Nanobody mutations at a strand and helix surface of an AbiTii protein

This site on the Acinetobacter AbiTii domain-containing protein poses a mixed chemical problem. Its strands, helices and loops set polar side chains beside aromatic and aliphatic ones, so a binder must cover greasy patches while replacing the hydrogen bonds that polar groups make with water.

Target: MSLLQEIQNDVTNSNVSVSNLLRKCKILAYKLGNEDFKTWVEYELNGYPKDKKFLPNYRILKNVYSKGHFSGSFGSGLQNADVPTFNLPKELQENLTTANFFSPIATLENLTTTTASTLSQEWGATVLALHGNNMYEGYVCMQAWKVIPTSFVIGIVDTIKTKILNFVLEIEMIDKNAGDVAINSNPIPQDKINQIFNINITGNVQNLASGNNQSTIDQKVFSDDISQTL

Starting nanobody: QVQLQESGGGLVQAGGSLRLSCAASGRTSGIYQMGWFRQAPGTEREFVAAIYWSDGSTYYADSVKGRFTISIDKAKNTVYLQMNSLKPEDTAVYYCAARARLSEDFSTIYWGQGTQVTVSS

Predicted starting complex, target first:
Amino acid sequence: MSLLQEIQNDVTNSNVSVSNLLRKCKILAYKLGNEDFKTWVEYELNGYPKDKKFLPNYRILKNVYSKGHFSGSFGSGLQNADVPTFNLPKELQENLTTANFFSPIATLENLTTTTASTLSQEWGATVLALHGNNMYEGYVCMQAWKVIPTSFVIGIVDTIKTKILNFVLEIEMIDKNAGDVAINSNPIPQDKINQIFNINITGNVQNLASGNNQSTIDQKVFSDDISQTL
Amino acid sequence: QVQLQESGGGLVQAGGSLRLSCAASGRTSGIYQMGWFRQAPGTEREFVAAIYWSDGSTYYADSVKGRFTISIDKAKNTVYLQMNSLKPEDTAVYYCAARARLSEDFSTIYWGQGTQVTVSS
């Protein structure tokens, strides 16, 4: 069985961890000699740098809300209350309504084994110290946390599997033996591999439908428009 | 991975007292906060009390302050809710909750199955 066929079988096998699947992808990346694919596999296996610009969109959750505990005068309090962010500085609003997932895929896959429907991410103490007084009149926010659906993390895992499958199928259509060559054999031109990588790994799914392409359009376009109302 | 078992619920007359217990078992080393919620029929689940595991800081809903006391026994992995001066409006199913770390960046909340508290006139 070829390496490309092994990866395809593993994608559909629930007994194979995504970490093991990605280790086979690492072998494939070295046989293809492709630096972008090597880098993506390394980041997924070992975690991304703690800078949002390195995160793929499927690891970014927007429109996250927070809950918190508030303390007021004479022992009054609000517990497990919504944390309003609309009066905070705009950049801070975006940070507090976004969850970024930098962790290695093994950590994320382990999070999916919980029976809980949500995950929590605590706000930093500095943010509360600087901005915790402007939320509810007469109250101080003592604790706040983002509420994150566990289903989103499951979606990250599923997305990675689908991207691997699409990439490997495209490689197989060009050279079904590309995974069974010596390391650094470069069985496929690098610009072709880069096209397949950019479409299937870094891009949103575009032109996967059997498009009747009438030679009308450049296909390097990112498929996803970005909501710019932030 | 964390199991919570409540006990101590029951029927009590207004003005009376009950003590609820919640024992945590399984992978309890990640727990950093425990507490109680309650839900009456036809209402949303509401916060009652919480306690931080490390320093014992406590938090109470306004409706129970001065009447309810939350405490922990770390050796038994157990949280208690002492409920005094009970009123009919305290009638609800009381749920134990534990917040536990799953990774450096993420935690989750585990829930017990609940124990009924009924306060009669």
């Amino acid at each position: 069985m070829s390496l490309l066929q092994e990866i395809q079988n593993d994608v559909t096998n629930s007994n194979v961890s995504v970490s093991n699947l990605l280790r086979k992808c690492k072998i494939l990346a070295y046989k293809l000699g492709n630096e972008d694919f090597k880098t993506w596999v390394e980041y997924e296996l070992n975690g991304y740098p703690k800078d949002k610009k390195f995160l793929p969109n499927y690891r970014i959750l927007k429109n996250v809300y927070s809950k918190g505990h508030f303390s007021g005068s004479f022992g009054s309090g609000l517990q497990n209350a919504d944390v309003p962010t609309f009066n905070l500085p705009k950049e801070l609003q975006e940070n507090l309504t976004t969850a970024n997932f930098f962790s290695p895929i093994a950590t994320l896959e382990n999070l999916t084994t919980t029976t809980a429907s949500t995950l929590s991410q605590e706000w930093g103490a500095t943010v509360l110290a600087l901005h915790g007084n402007n939320m509810y009149e007469g109250y101080v926010c003592m604790q706040a946390w983002k509420v994150i659906p566990t289903s989103f993390v499951i979606g990250i895992v599923d997305t990675i599997k689908t991207k691997i499958l699409n990439f490997v199928l495209e490689i197989e259509m060009i050279d079904k033996n590309a995974g069974d060559v010596a390391i650094n054999s470069n069985p496929i031109p690098q610009d072709k591999i880069n096209q397949i990588f950019n479409i299937n790994i870094t891009g949103n799914v575009q032109n996967l439908a059997s498009g009747n392409n009438q030679s009308t359009i450049d296909q390097k376009v990112f498929s996803d428009d970005i909501s710019q109302t932030l | 991975q964390v199991q919570l078992q409540e006990s101590g619920g029951g029927l009590v007359q207004a003005g009376g007292s009950l003590r609820l217990s919640c024992a945590a078992s399984g992978r309890t080393s990640g727990i950093y906060q425990m507490g109680w919620f309650r839900q009456a029929p036809g209402t949303e689940r509401e916060f009652v009390a919480a306690i931080y595991w490390s320093d014992g800081s406590t938090y109470y809903a306004d409706s129970v302050k001065g009447r309810f006391t939350i405490s922990i026994d770390k050796a038994k992995n157990t949280v208690y809710l002492q409920m005094n001066s009970l009123k009919p409006e305290d009638t609800a199913v009381y749920y134990c909750a534990a917040r536990a770390r799953l990774s450096e960046d993420f935690s989750t909340i585990y829930w017990g199955q609940g124990t009924q508290v009924t306060v009669s006139s």

Every structure and outcome here comes from computer prediction, not from an assay. Numbering is sequential along each chain, not by an antibody scheme. Mutations are made in the parent sequence, the best nanobody so far, and the contact partners named belong to the target.

Mutant 1. Q: In CDR2, Y52 hydrogen-bonds to target Q143 and Y59 grazes Q79. In CDR3, R99 hydrogen-bonds to S120 and lies against W145, while L102 rests on L111. What does Y52→R/Y59→F/R99→G/L102→E do? A: It scores below the parent sequence, with no reliable binding pose. Removing the arginine side chain and putting a charge beside a target leucine may both contribute.

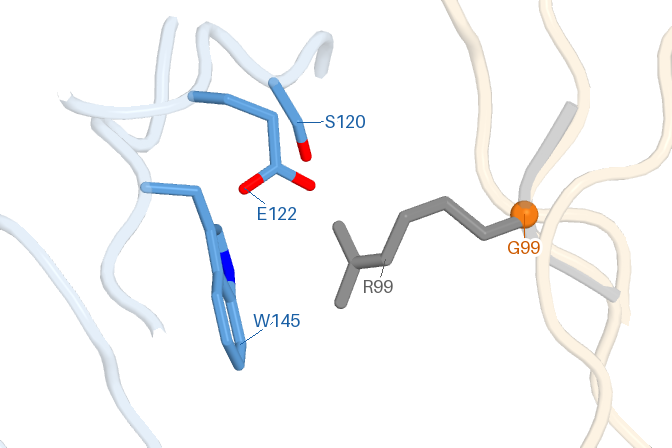
R99→G, overlaid on the parent's pose, with the old side chain gray, the new residue orange and target S120, E122 and W145 blue. Each close-up shows one of several predicted models, with close polar atoms joined by dashes; the text counts only contacts that most of the models share.

Mutant 2. Q: Y52→R/L102→Q/S103→M/D105→T changes the partners of target Q143 and L111, plus two CDR3 residues: binder S103 brushes T107 and L111, and D105 brushes K50, S120, Q121 and the target's own S103. How does it fare? A: It underperforms in silico and cannot be placed confidently. Losing the tyrosine and leucine contacts is a plausible cause.

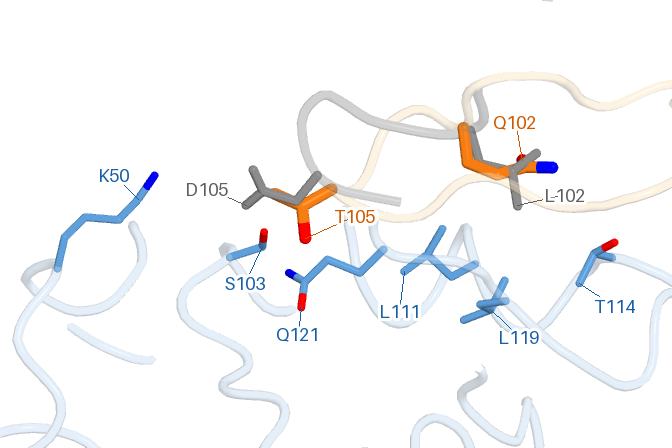
D105→T and L102→Q, overlaid on the parent's pose, near target K50, L111 and Q121.

Mutant 3. Q: CDR3's F106 nestles among target F101, L111, Q121 and I148, and L102 also meets L111. Q33 in CDR1 skims H69 and Q143, and Y110 in CDR3 skims T114. What follows from Q33→H/L102→W/F106→Q/Y110→D? A: The mutant is a poorer predicted binder, with an uncertain pose. Polar glutamine probably suits that largely hydrophobic cluster less than phenylalanine does, though its effect is not isolated.

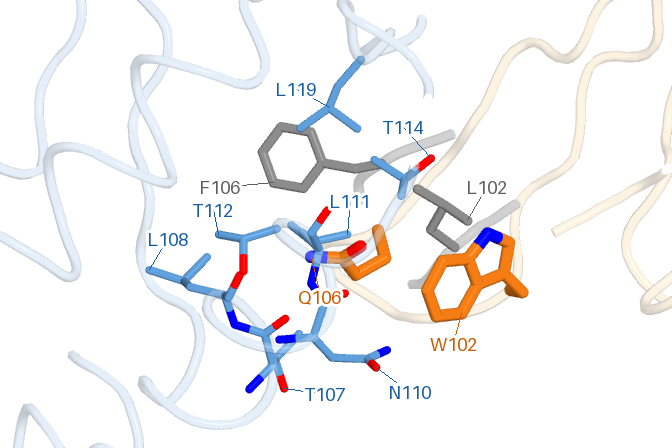
F106→Q and L102→W, overlaid on the parent's pose, near target T107, L111 and L119.

Mutant 4. Q: What about S103→M/D105→S, confined to the CDR3 residues that lightly touch the target around T107 and Q121? A: Weaker binding is expected, and no dependable pose emerges. Such slight contacts do not explain the loss, so these residues may help shape the loop.

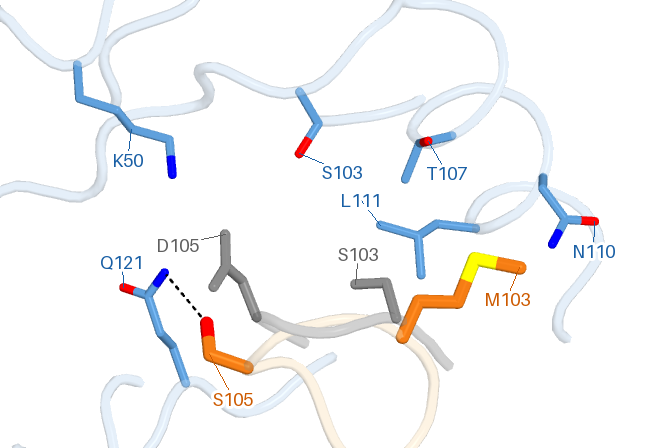
D105→S and S103→M near target K50, T107, L111 and Q121.

Mutant 5. Q: Binder Q33 only skims H69 and Q143. In CDR3, R99 engages S120 and W145, R101 has no steady partner, and I109 grazes A116. How does Q33→Y/R99→K/R101→Y/I109→Y compare? A: It scores far above the parent sequence and replaces it. In a shifted pose, Y33 lies against H69 and hydrogen-bonds to Q79. K99 keeps the arginine's contacts and adds a salt bridge to E122, Y109 covers N80 and W145, and Y101 stays unengaged. Binder Y32 gains a hydrogen bond to Q143, while framework D62 and K65 lose theirs to the target backbone. Charge pairing and broader aromatic packing probably help, but no single mutation can take the credit.

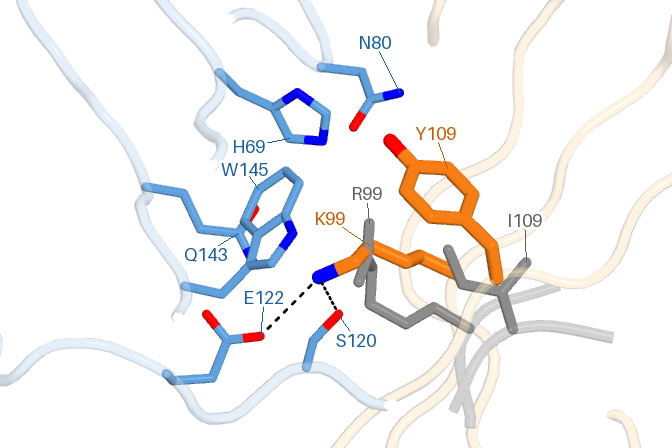
R99→K and I109→Y with target N80, S120, E122 and W145.

Mutant 6. Q: Binder Y52 bonds to Q143, K99 engages S120, E122 and W145, and binder S103 is now free of steady contact. CDR3's S107 pairs backbones with S120 and bonds to E122. What does Y52→Q/K99→H/S103→Y/S107→H bring? A: A much poorer predicted binder. Q52 loses contact, and H99 retains only W145. H107 preserves the serine's bonds, and Y103 gains T107 and N110. Those gains apparently cannot offset the losses, including a salt bridge that mostly neutral histidine is ill suited to make.

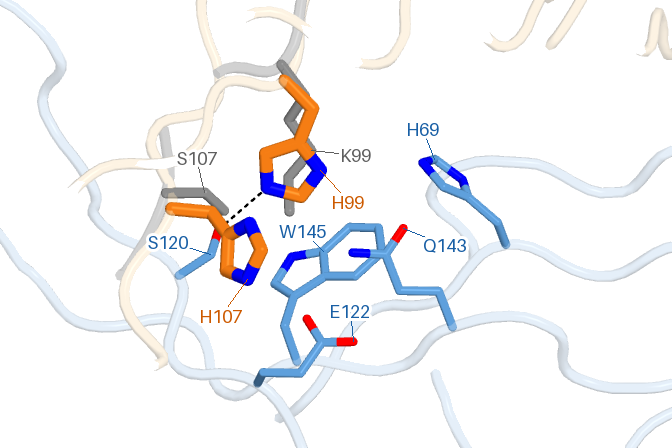
K99→H and S107→H with target S120, E122 and W145.

Mutant 7. Q: Binder Y33 meets H69 and Q79. In CDR2, Y52 bonds to Q143, T58 grazes G75, and Y59 rests on S71 and G77. Where does Y33→W/Y52→W/T58→R/Y59→L land? A: Far below the parent sequence, without a trustworthy pose. Tryptophan is bulkier than tyrosine and lacks its hydroxyl, which may spoil the fit against these polar strands.

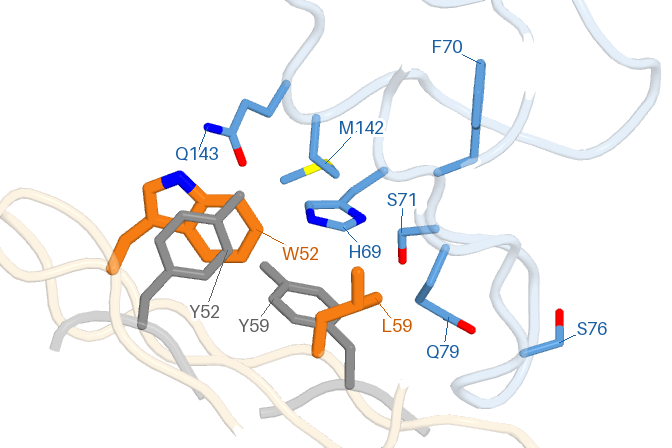
Y59→L and Y52→W near target H69, S71, Q79 and Q143.

Mutant 8. Q: Y33→G/A97→L removes the CDR1 ring touching target H69 and Q79 and enlarges a CDR3 residue with no steady partner. What happens? A: It greatly outperforms the parent sequence in silico and is carried forward. Neither new residue holds a target contact, but the pose shifts. Binder Y32 trades its Q143 bond for packing against E122, framework F47 returns to H69, and Y52 settles against Q143. The gain seems indirect, perhaps because neighbouring rings can reseat, and either mutation could be responsible.

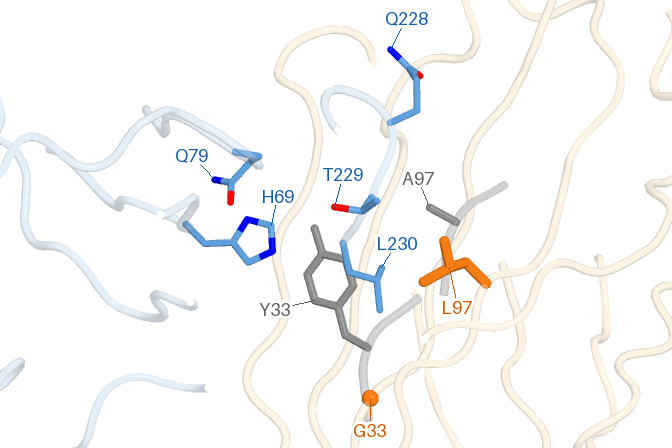
Y33→G and A97→L with target H69, Q79 and L230.

Mutant 9. Q: Binder G33 and L97 lack steady partners, while in CDR2 A50 grazes H69 and Y52 lies against H69 and Q143. What is the effect of G33→V/A50→F/Y52→L/L97→W? A: Binding is expected to be much weaker, and the pose is unresolved. Added bulk may crowd the area around target H69 just as the tyrosine's packing is lost.

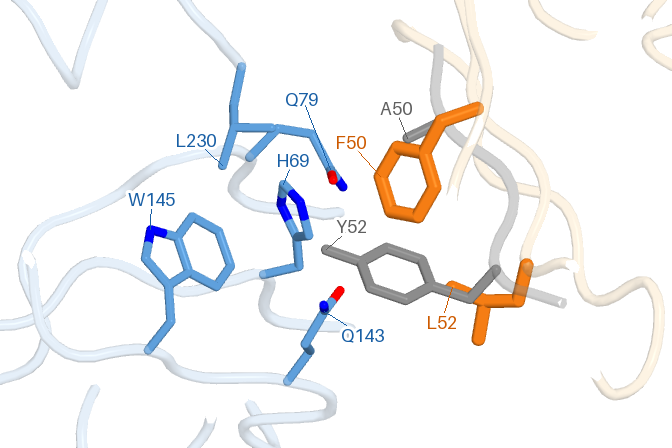
Y52→L and A50→F near target H69, Q79 and Q143.

Mutant 10. Q: CDR1's G35 has no steady contact, Y52 covers H69 and Q143, and S107 pairs backbones with S120. Binder Y109 now rests on A116 and T118 and hydrogen-bonds to S117. How does G35→W/Y52→T/S107→Q/Y109→R perform? A: It underperforms heavily in silico and finds no convincing placement. Losing the tyrosines could explain this, as could forcing tryptophan into a glycine's space.

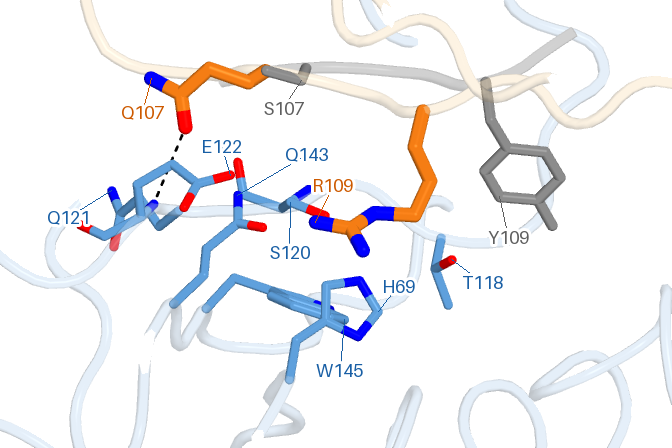
Y109→R and S107→Q near target T118, S120 and E122.

Mutant 11. Q: Binder Y59 now spans H69, Q79, M142 and Q143, hydrogen-bonding to the last, whereas L97 has no steady partner. What comes of Y59→N/L97→W? A: It scores far below the parent sequence, with no reliable pose. Asparagine can hydrogen-bond but is probably too small to replace the ring's packing, and W97 may add to the cost.

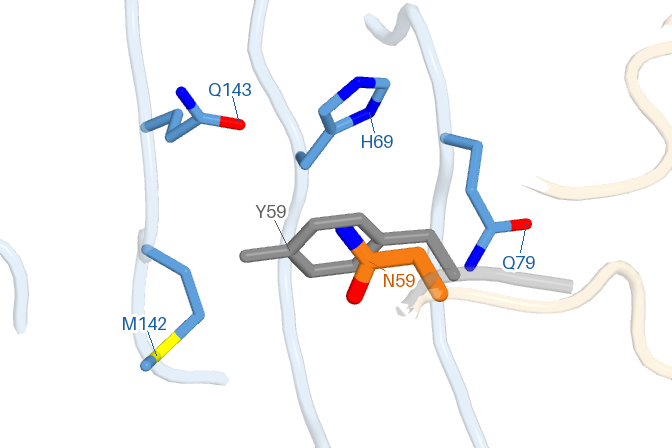
Y59→N with target H69, Q79, M142 and Q143.

Mutant 12. Q: Neither CDR1's M34 nor CDR3's L97 steadily touches the target. Further along CDR3, T108 hydrogen-bonds to T114 and Y109 engages A116, S117 and T118. What about M34→F/L97→W/T108→S/Y109→P? A: This is a poorer predicted binder. F34 stays unengaged, W97 grazes L230, and S108 keeps the T114 bond. P109 meets A116, T229 and L230 but gives up S117 and T118, a likely source of the loss. A pose survives with W97 here, hinting that Y59→N mattered in the previous mutant.

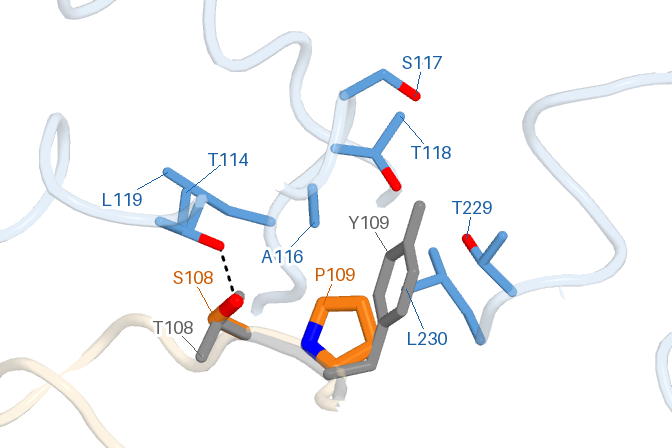
Y109→P and T108→S with target T114, A116, S117, T118 and L230.

Mutant 13. Q: Binder M34 lacks a steady partner, and D105 only brushes K50, S120 and Q121. How does M34→I/D105→S turn out? A: It is expected to be a far weaker binder, and its placement is uncertain. The contacts offer no explanation, though altered loop conformation is possible.

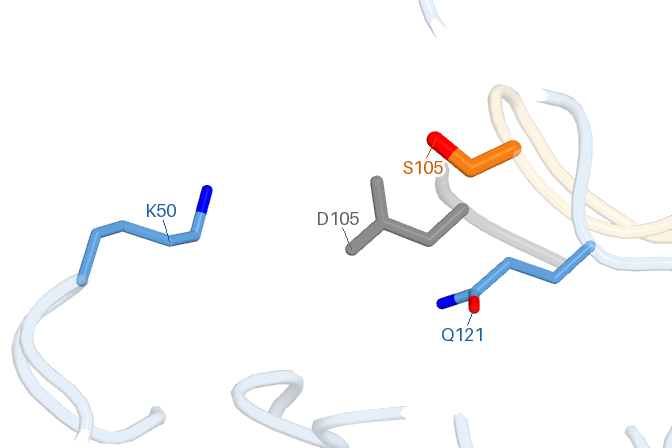
D105→S near target K50 and Q121.

Mutant 14. Q: Within CDR3, L97 is unengaged, L102 rests on L111, T108 bonds to T114, and Y109 meets A116, S117 and T118. What does L97→F/L102→D/T108→I/Y109→I yield? A: It scores far below the parent sequence. F97 finds no partner, D102 scarcely reaches L111, and I108 swaps the T114 bond for contact with L111, which binder F106 leaves. I109 pairs backbones with T118 and lies against S120. Disturbed hydrophobic packing around target L111 probably outweighs the new contacts.

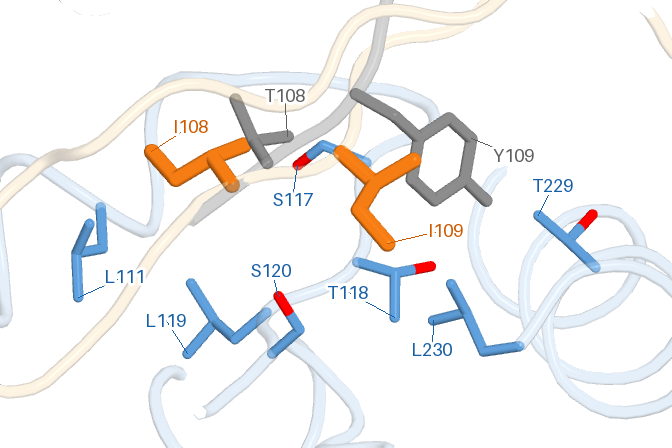
Y109→I and T108→I with target L111, T118 and S120.

The best design is mutant 8, which carries Q33→G/A97→L/R99→K/R101→Y/I109→Y relative to the start. It scores far above the starting nanobody, and its interface is predicted with confidence.

Final nanobody: QVQLQESGGGLVQAGGSLRLSCAASGRTSGIYGMGWFRQAPGTEREFVAAIYWSDGSTYYADSVKGRFTISIDKAKNTVYLQMNSLKPEDTAVYYCLAKAYLSEDFSTYYWGQGTQVTVSS

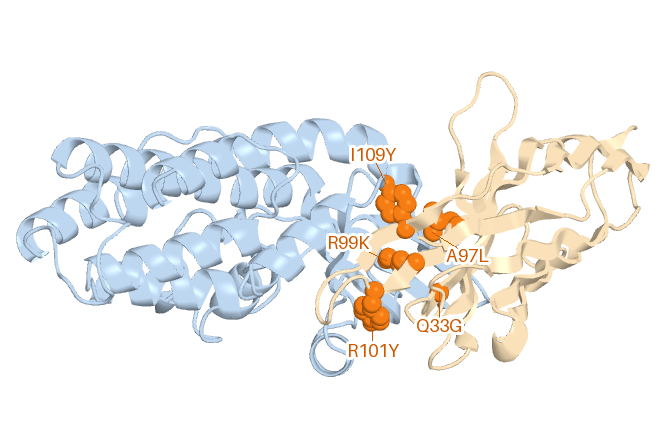
The whole final complex, with the target pale blue, the binder pale orange and side chains that differ from the start as orange spheres.

The predictions favor aromatic binder residues against the target's strands: Y32 at E122, F47 at H69 and Q79, and Y52 and Y59 around H69 and Q143. In CDR3 they favor lysine at 99 to pair with E122, and hydrophobic L102 and F106 around target L111. Binder S107 supplies backbone pairing with S120, a small hydroxyl residue at 108 bonds to T114, and tyrosine at 109 covers A116 and T118 while bonding to S117. Glycine at 33 with leucine at 97 appears to help indirectly.

The predictions disfavor mutants that replace binder Y52 or Y59, put polar residues at 102 or 106, add bulk at 35 or 50, or alter the lightly contacting D105. Every such mutation came with others, so these preferences remain inferences.